Client: Which surface of the target does this minibinder cover? The target is NifW, the nitrogenase-stabilizing/protective protein from Cyanobacteriota.

Target sequence: MSGTLVEFEQLVDAEQYFEFFQLPYDPHFVNVNRLHILRKFSSFMNAINEAAPDLAESEKLDRYKGALQEAYDTFKVSSPGQEKLFKVFNDPVPGVVKLSQIGIS

Starting binder, 64 residues: NEKKEKIEKKYERFLKILIEYFEKDERFKSLYNFLEELDLDDENDVKFFELAIKIIKELLKKLN

Structure prediction before any mutation:
Amino acid sequence: MSGTLVEFEQLVDAEQYFEFFQLPYDPHFVNVNRLHILRKFSSFMNAINEAAPDLAESEKLDRYKGALQEAYDTFKVSSPGQEKLFKVFNDPVPGVVKLSQIGIS
Amino acid sequence: NEKKEKIEKKYERFLKILIEYFEKDERFKSLYNFLEELDLDDENDVKFFELAIKIIKELLKKLN
Repeated sequence: MSGTLVEFEQLVDAEQYFEFFQLPYDPHFVNVNRLHILRKFSSFMNAINEAAPDLAESEKLDRYKGALQEAYDTFKVSSPGQEKLFKVFNDPVPGVVKLSQIGIS
Repeated sequence: NEKKEKIEKKYERFLKILIEYFEKDERFKSLYNFLEELDLDDENDVKFFELAIKIIKELLKKLN
């Protein structure tokens, strides 16, 4: 984890949270679903703090990173168009698939 | 109280606006679903409601 809790607490836009945690995200998906993601993320953070109020700063931020990823994935799965777009970016090009999948070069 | 009644009245008004624009932009559909999930007795959800209103107003400005 490369950030501090003080730095985290200064963030205001959804994209900033993903960038802080160095998590990949689809900018269009976040633009459309930002409030859904942020509300779920906020709920998960509250649950973490309630369940484990004495976490060290780095462990707390690690848990927050997981919470953001889970919040994002919750809505990503329920958006077929976004899931399809994600597959295009993550699926290798046919020729590239042969190279990347071999690992034998 | 009067503050809660004003919030609820605004909530109903913006739900009706979103229904009218439901097919214009997927963000309006997303915002409608978001507002339906809010609990306006929850202080955090009231903050999210006010954020949603700001976004709705910005989107409407771009359409006009």

Consultant: It covers a helical patch from target H28 to S42, where nonpolar V32, L35 and L38 lie beside H36 and positively charged R39. The binder meets it with helices 2 and 3 and the loop between them. Every structure and binding outcome here is computed rather than measured.

Client: If R27I were the only difference from the starting binder, would binding stay the same?

Consultant: No, it is predicted to increase. In helix 2, R27 rests against target V32, whereas I27 only grazes N31, V32 and F89. Elsewhere, binder I55 trades target R34 for V93, and binder L59 and K62 reach F89. Removing the long, charged arginine may let the surfaces settle differently. This variant becomes the reference, the design that further changes build on.

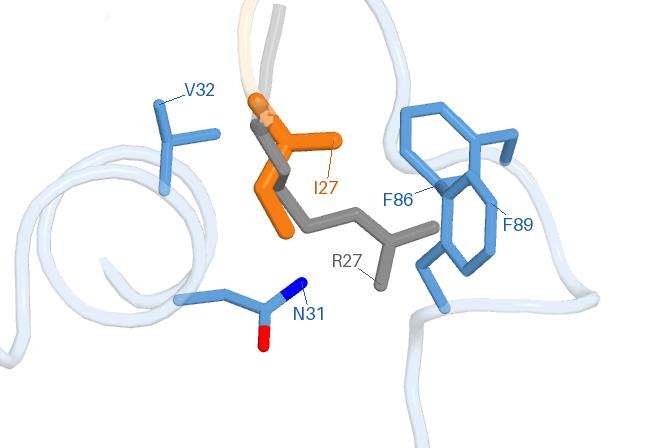
R27I, with the old side chain gray, the new one orange, and target N31, V32, F86 and F89 blue. Throughout, dashed lines are the polar contacts of just the one model drawn; the description keeps to bonds found in a majority of the models.

Client: Summarise what I19K means for binding.

Consultant: Essentially unaltered predicted binding. Neither side chain at this helix 1 position keeps contact with the target, and the reference stands.

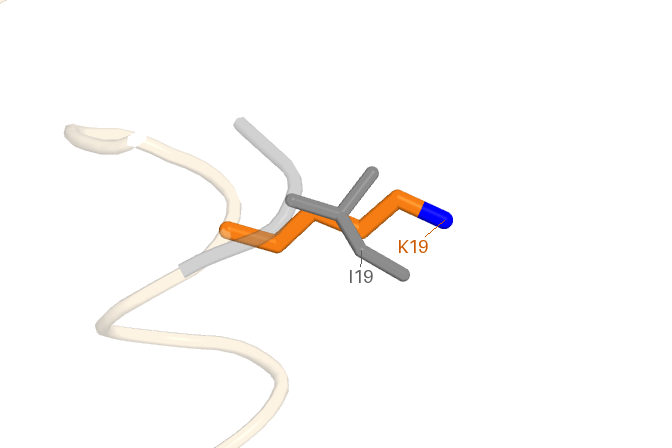
I19K, with no target residue close enough to draw.

Client: Is L15K+L35F neutral for binding?

Consultant: Yes, about neutral in the predictions. These positions, in helices 1 and 2, hold no lasting target contact before or after. Binder D25 gains a hydrogen bond to the target's F89 backbone, while binder L38 and L51 lose their packing against R39 and L35. Neither change is kept.

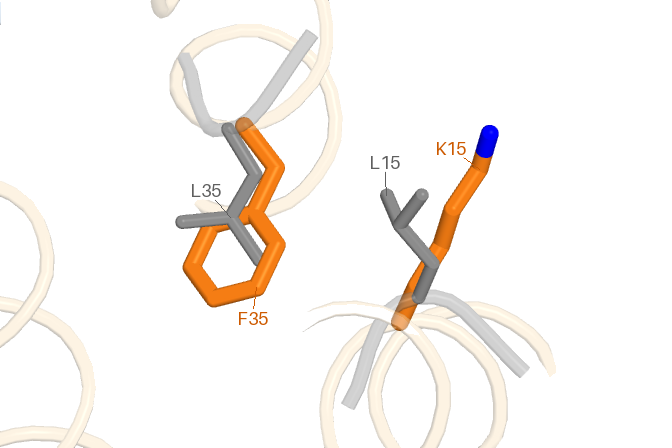
L15K+L35F, with no target residue in range.

Client: Would you expect E23D+E50F+I55D to help the binder engage?

Consultant: Yes, it is predicted to help. In helix 3, I55 lies against target L35 and V93, while D55 just brushes R34 and L35. Positions 23 and 50 stay off the interface. The binder shifts and loses packing against target L35, F89 and I102, so the contacts don't explain the gain. Aspartate might suit the positive R34, but no single change can take the credit. All three enter the reference.

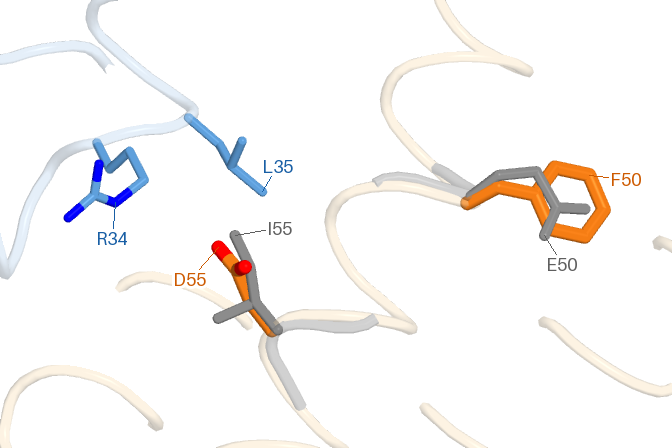
I55D and E50F, with target R34 and L35.

Client: How's binding affected by E2N?

Consultant: Hardly at all, as modelled. The pose shifts, but this end of helix 1 has no stable target contact with either residue. E2 stays.

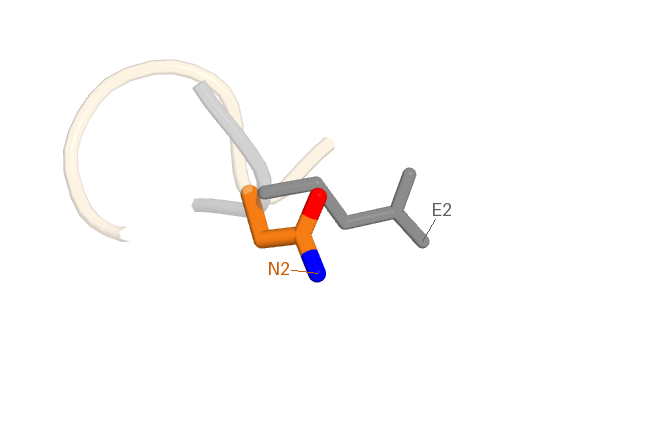
E2N, with no target residue nearby.

Client: If K29V+F48W were the only difference from the reference, would binding remain the same?

Consultant: No, it is expected to increase. F48, in helix 3, sits against target L38, R39 and S42; in a shifted pose, W48 covers L35, L38 and R39. The broader ring plausibly fits the two leucines and the arginine's nonpolar stem better. Position 29 has no steady contact either way, though its contribution can't be separated. Both changes are carried forward.

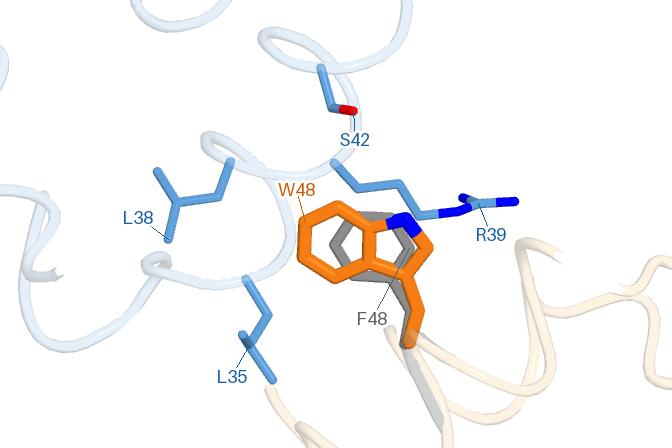
F48W, with target L35, L38, R39 and S42.

Client: Sum up the binding consequence of K16L+L38Y.

Consultant: Greatly reduced predicted binding. The binder's loop residue L38 leans on target R39, which Y38 scarcely reaches as the pose moves. Position 16 remains out of contact. A bulky, rigid ring may fit poorly beside R39, but K16L could also matter. Both are dropped.

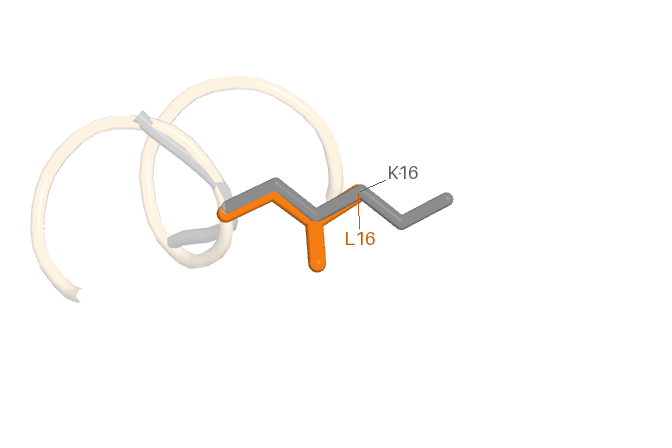
K16L, with no target residue close enough to show.

Client: Is I27T+L51M a neutral change?

Consultant: Yes, computed binding is about level. Threonine loosens the contact that I27 makes with target V32. In helix 3, M51 settles against target L35, which L51 only skims, and binder D55 joins it as the pose shifts. Losses and gains may cancel, and the reference is unchanged.

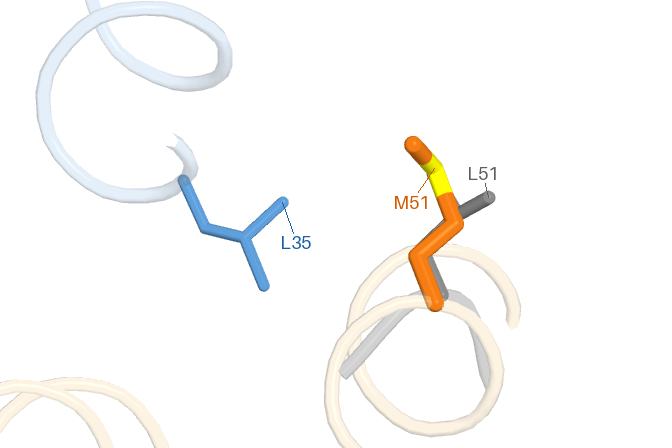
L51M, with target L35.

Client: Should R13K+N33Y+W48F help engagement?

Consultant: No, it is predicted to hinder it. Returning to F48 gives up target L35 for S42. In helix 2, Y33 swaps a glancing contact with target H36 for packing against G81 and K84, and binder E37 gains a backbone hydrogen bond to R39. Position 13 stays clear. The loss despite these additions is consistent with tryptophan mattering, without isolating it. Nothing is kept.

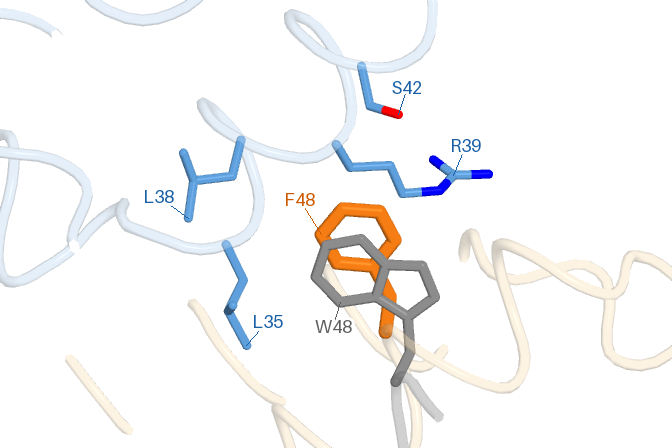
W48F, with target L35, L38, R39 and S42.

Client: How does D45P affect binding?

Consultant: Very negatively, by prediction. D45, in helix 3, forms a salt bridge with target R39, while the proline variant can't be placed reliably on the target. Proline removes the negative charge and constrains the backbone, and either could be responsible. D45 stays.

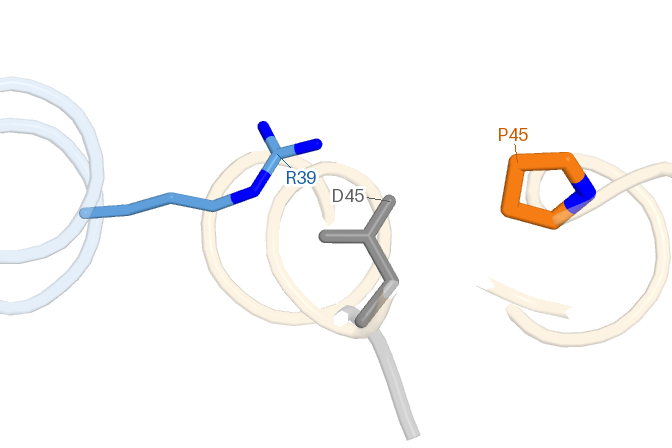
D45P overlaid on the reference pose, with target R39.

Client: Would binding hold steady with L15Y+I17V+S30Y?

Consultant: No, it is predicted to fall sharply. S30, in helix 2, nestles against target V32 and hydrogen-bonds to its backbone, as well as to N33 and H36. Binder L15 and I17 have no regular target contact. The variant's placement is uncertain, but tyrosine probably can't fit where serine makes those short-range bonds. The reference stands.

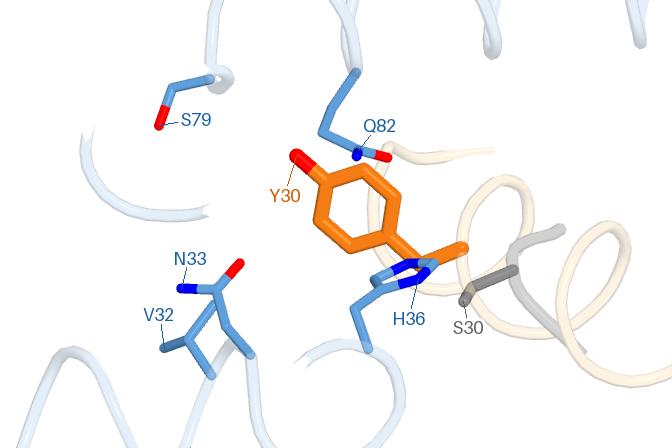
S30Y, with target V32, N33, H36, S79 and Q82.

Client: What is the consequence of R13Y+L15Y+E26N?

Consultant: Reduced binding in the model. E26, in helix 2, hydrogen-bonds to target H28 and rests on V32. The shorter, uncharged N26 loses that bond and only grazes V32 in a shifted pose. That is a likely cause, although the helix 1 changes, both out of contact, could act indirectly. None is retained.

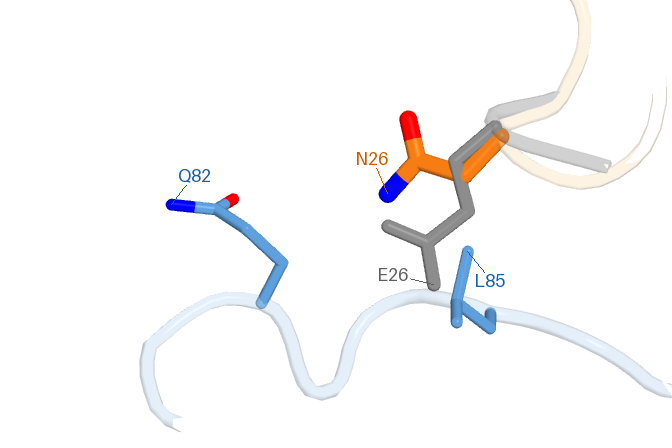
E26N, with target Q82 and L85.

Client: As far as binding goes, is L15Y+D45Q+A52V neutral?

Consultant: No, it is predicted to be strongly detrimental. Q45 touches and hydrogen-bonds to target R39, but the salt bridge is gone. In helix 3, V52 presses on target L35, which alanine only brushes, while position 15 stays clear. The binder sits differently overall. Taken with D45P, this suggests the charge matters, though the other changes may contribute. The variant is set aside.

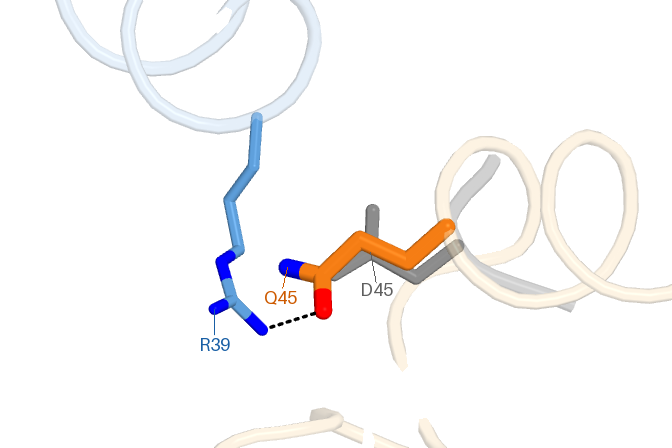
D45Q, with target R39.

Client: Would you expect Y11R+I19K to help?

Consultant: No, modelled engagement seems unaffected. The pose shifts, but neither helix 1 position holds onto the target before or after, so the added positive charges have no evident partner there. The reference remains.

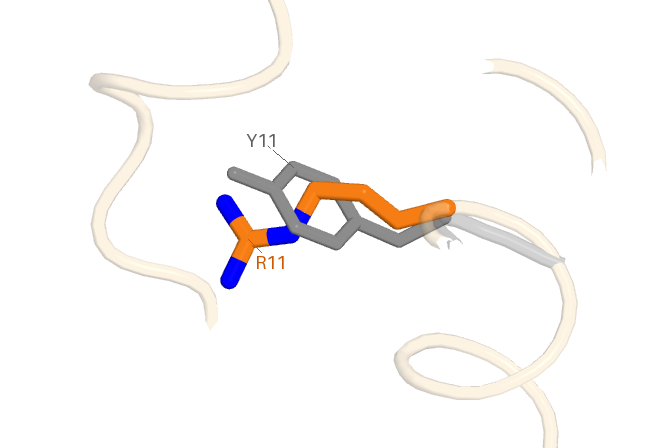
Y11R, with no target residue within drawing distance.

Client: How's binding affected by R13I+I27N+F34Y?

Consultant: Negatively, in the predictions. N27 still meets target V32, Y34 in helix 2 covers target L35, H36 and R39 just as F34 does, and position 13 remains off the interface. The pose shifts, but the contacts don't explain the loss. Burying more polar groups is one possible cost. These changes are discarded.

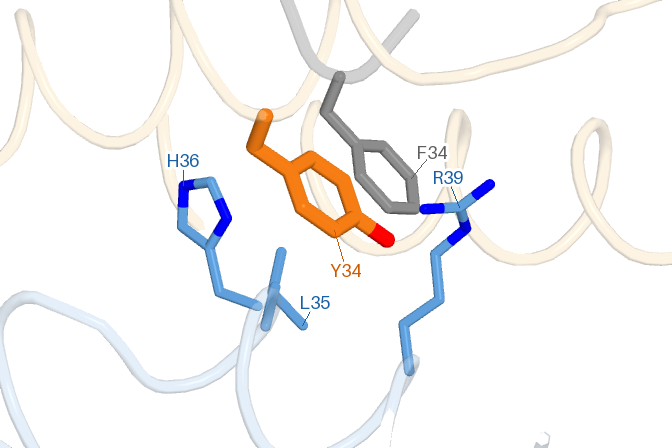
F34Y, with target L35, H36 and R39.

Client: With only L15K+S30F+Y32W changed, would binding be the same?

Consultant: No, a large decrease is predicted. No dependable bound arrangement emerges. In the reference, binder L15 and Y32 lack steady target contacts, while S30 makes side-chain hydrogen bonds that phenylalanine cannot. As with S30Y, crowding and lost bonds seem likely, though neither variant isolates that position. The reference holds.

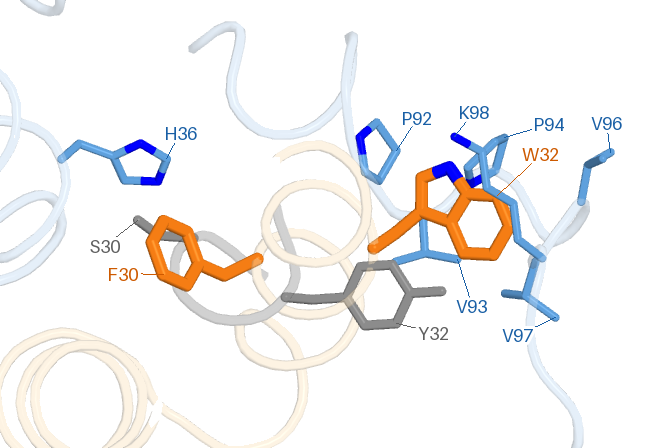
S30F and Y32W overlaid on the reference pose, with target residues including H36, P92, V93 and P94.

Client: Summarise the effect of F22A+I27T.

Consultant: Little change in expected binding. T27 again has a lighter touch on target V32 than isoleucine. As the pose shifts, position 22 in helix 1 gains contact with target F89, and binder V29 with L85, perhaps compensating. Neither change is adopted.

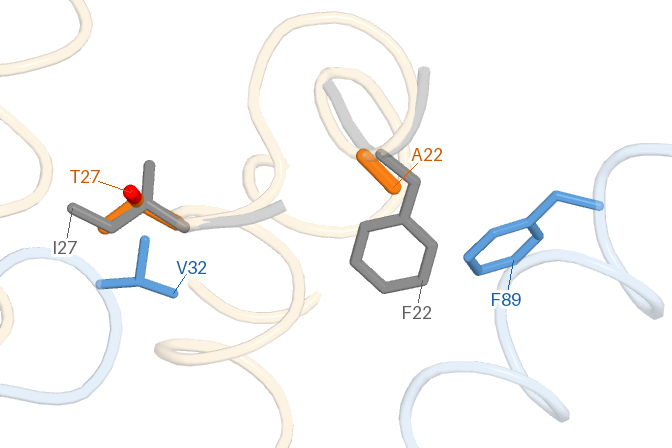
F22A+I27T, with target V32 and F89.

Client: Which design is best overall?

Consultant: The one carrying E23D+R27I+K29V+F48W+E50F+I55D. Its predicted binding is far better than the starting binder's, and its interface is modelled with confidence.

Final sequence: NEKKEKIEKKYERFLKILIEYFDKDEIFVSLYNFLEELDLDDENDVKWFFLAIKDIKELLKKLN

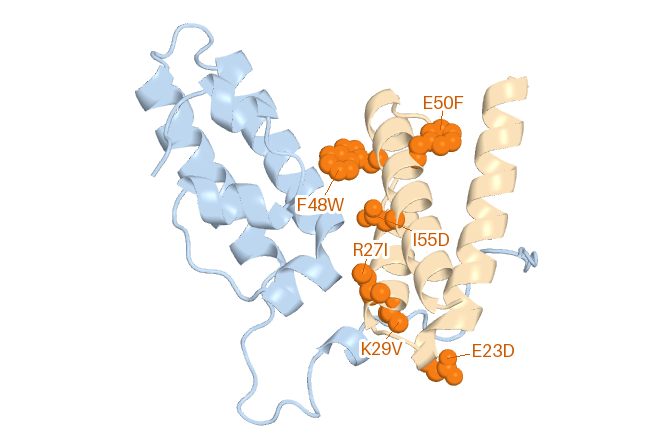
The final complex, with the target pale blue, the binder pale orange, and side chains that differ from the start as orange spheres.

Client: What does this target want from a binder?

Consultant: On binder helix 2, the predictions favor glutamate at 26 to reach target H28, a small hydrogen-bonding serine at 30 against V32, N33 and H36, and phenylalanine at 34 over L35, H36 and R39. At 27, beside target V32, they prefer isoleucine to arginine, and threonine appears tolerable.

Around target R39, they favor binder L38 for packing, D45 for the salt bridge, and W48, whose broad ring also spans target L35 and L38.

They argue against proline at 45. Less directly, because the changes come in groups, they also discourage losing that position's charge, large rings at 30 or 38, and asparagine at 26. Several helix 1 changes make little predicted difference, although every variant containing L15Y fares worse, always alongside a change at the interface.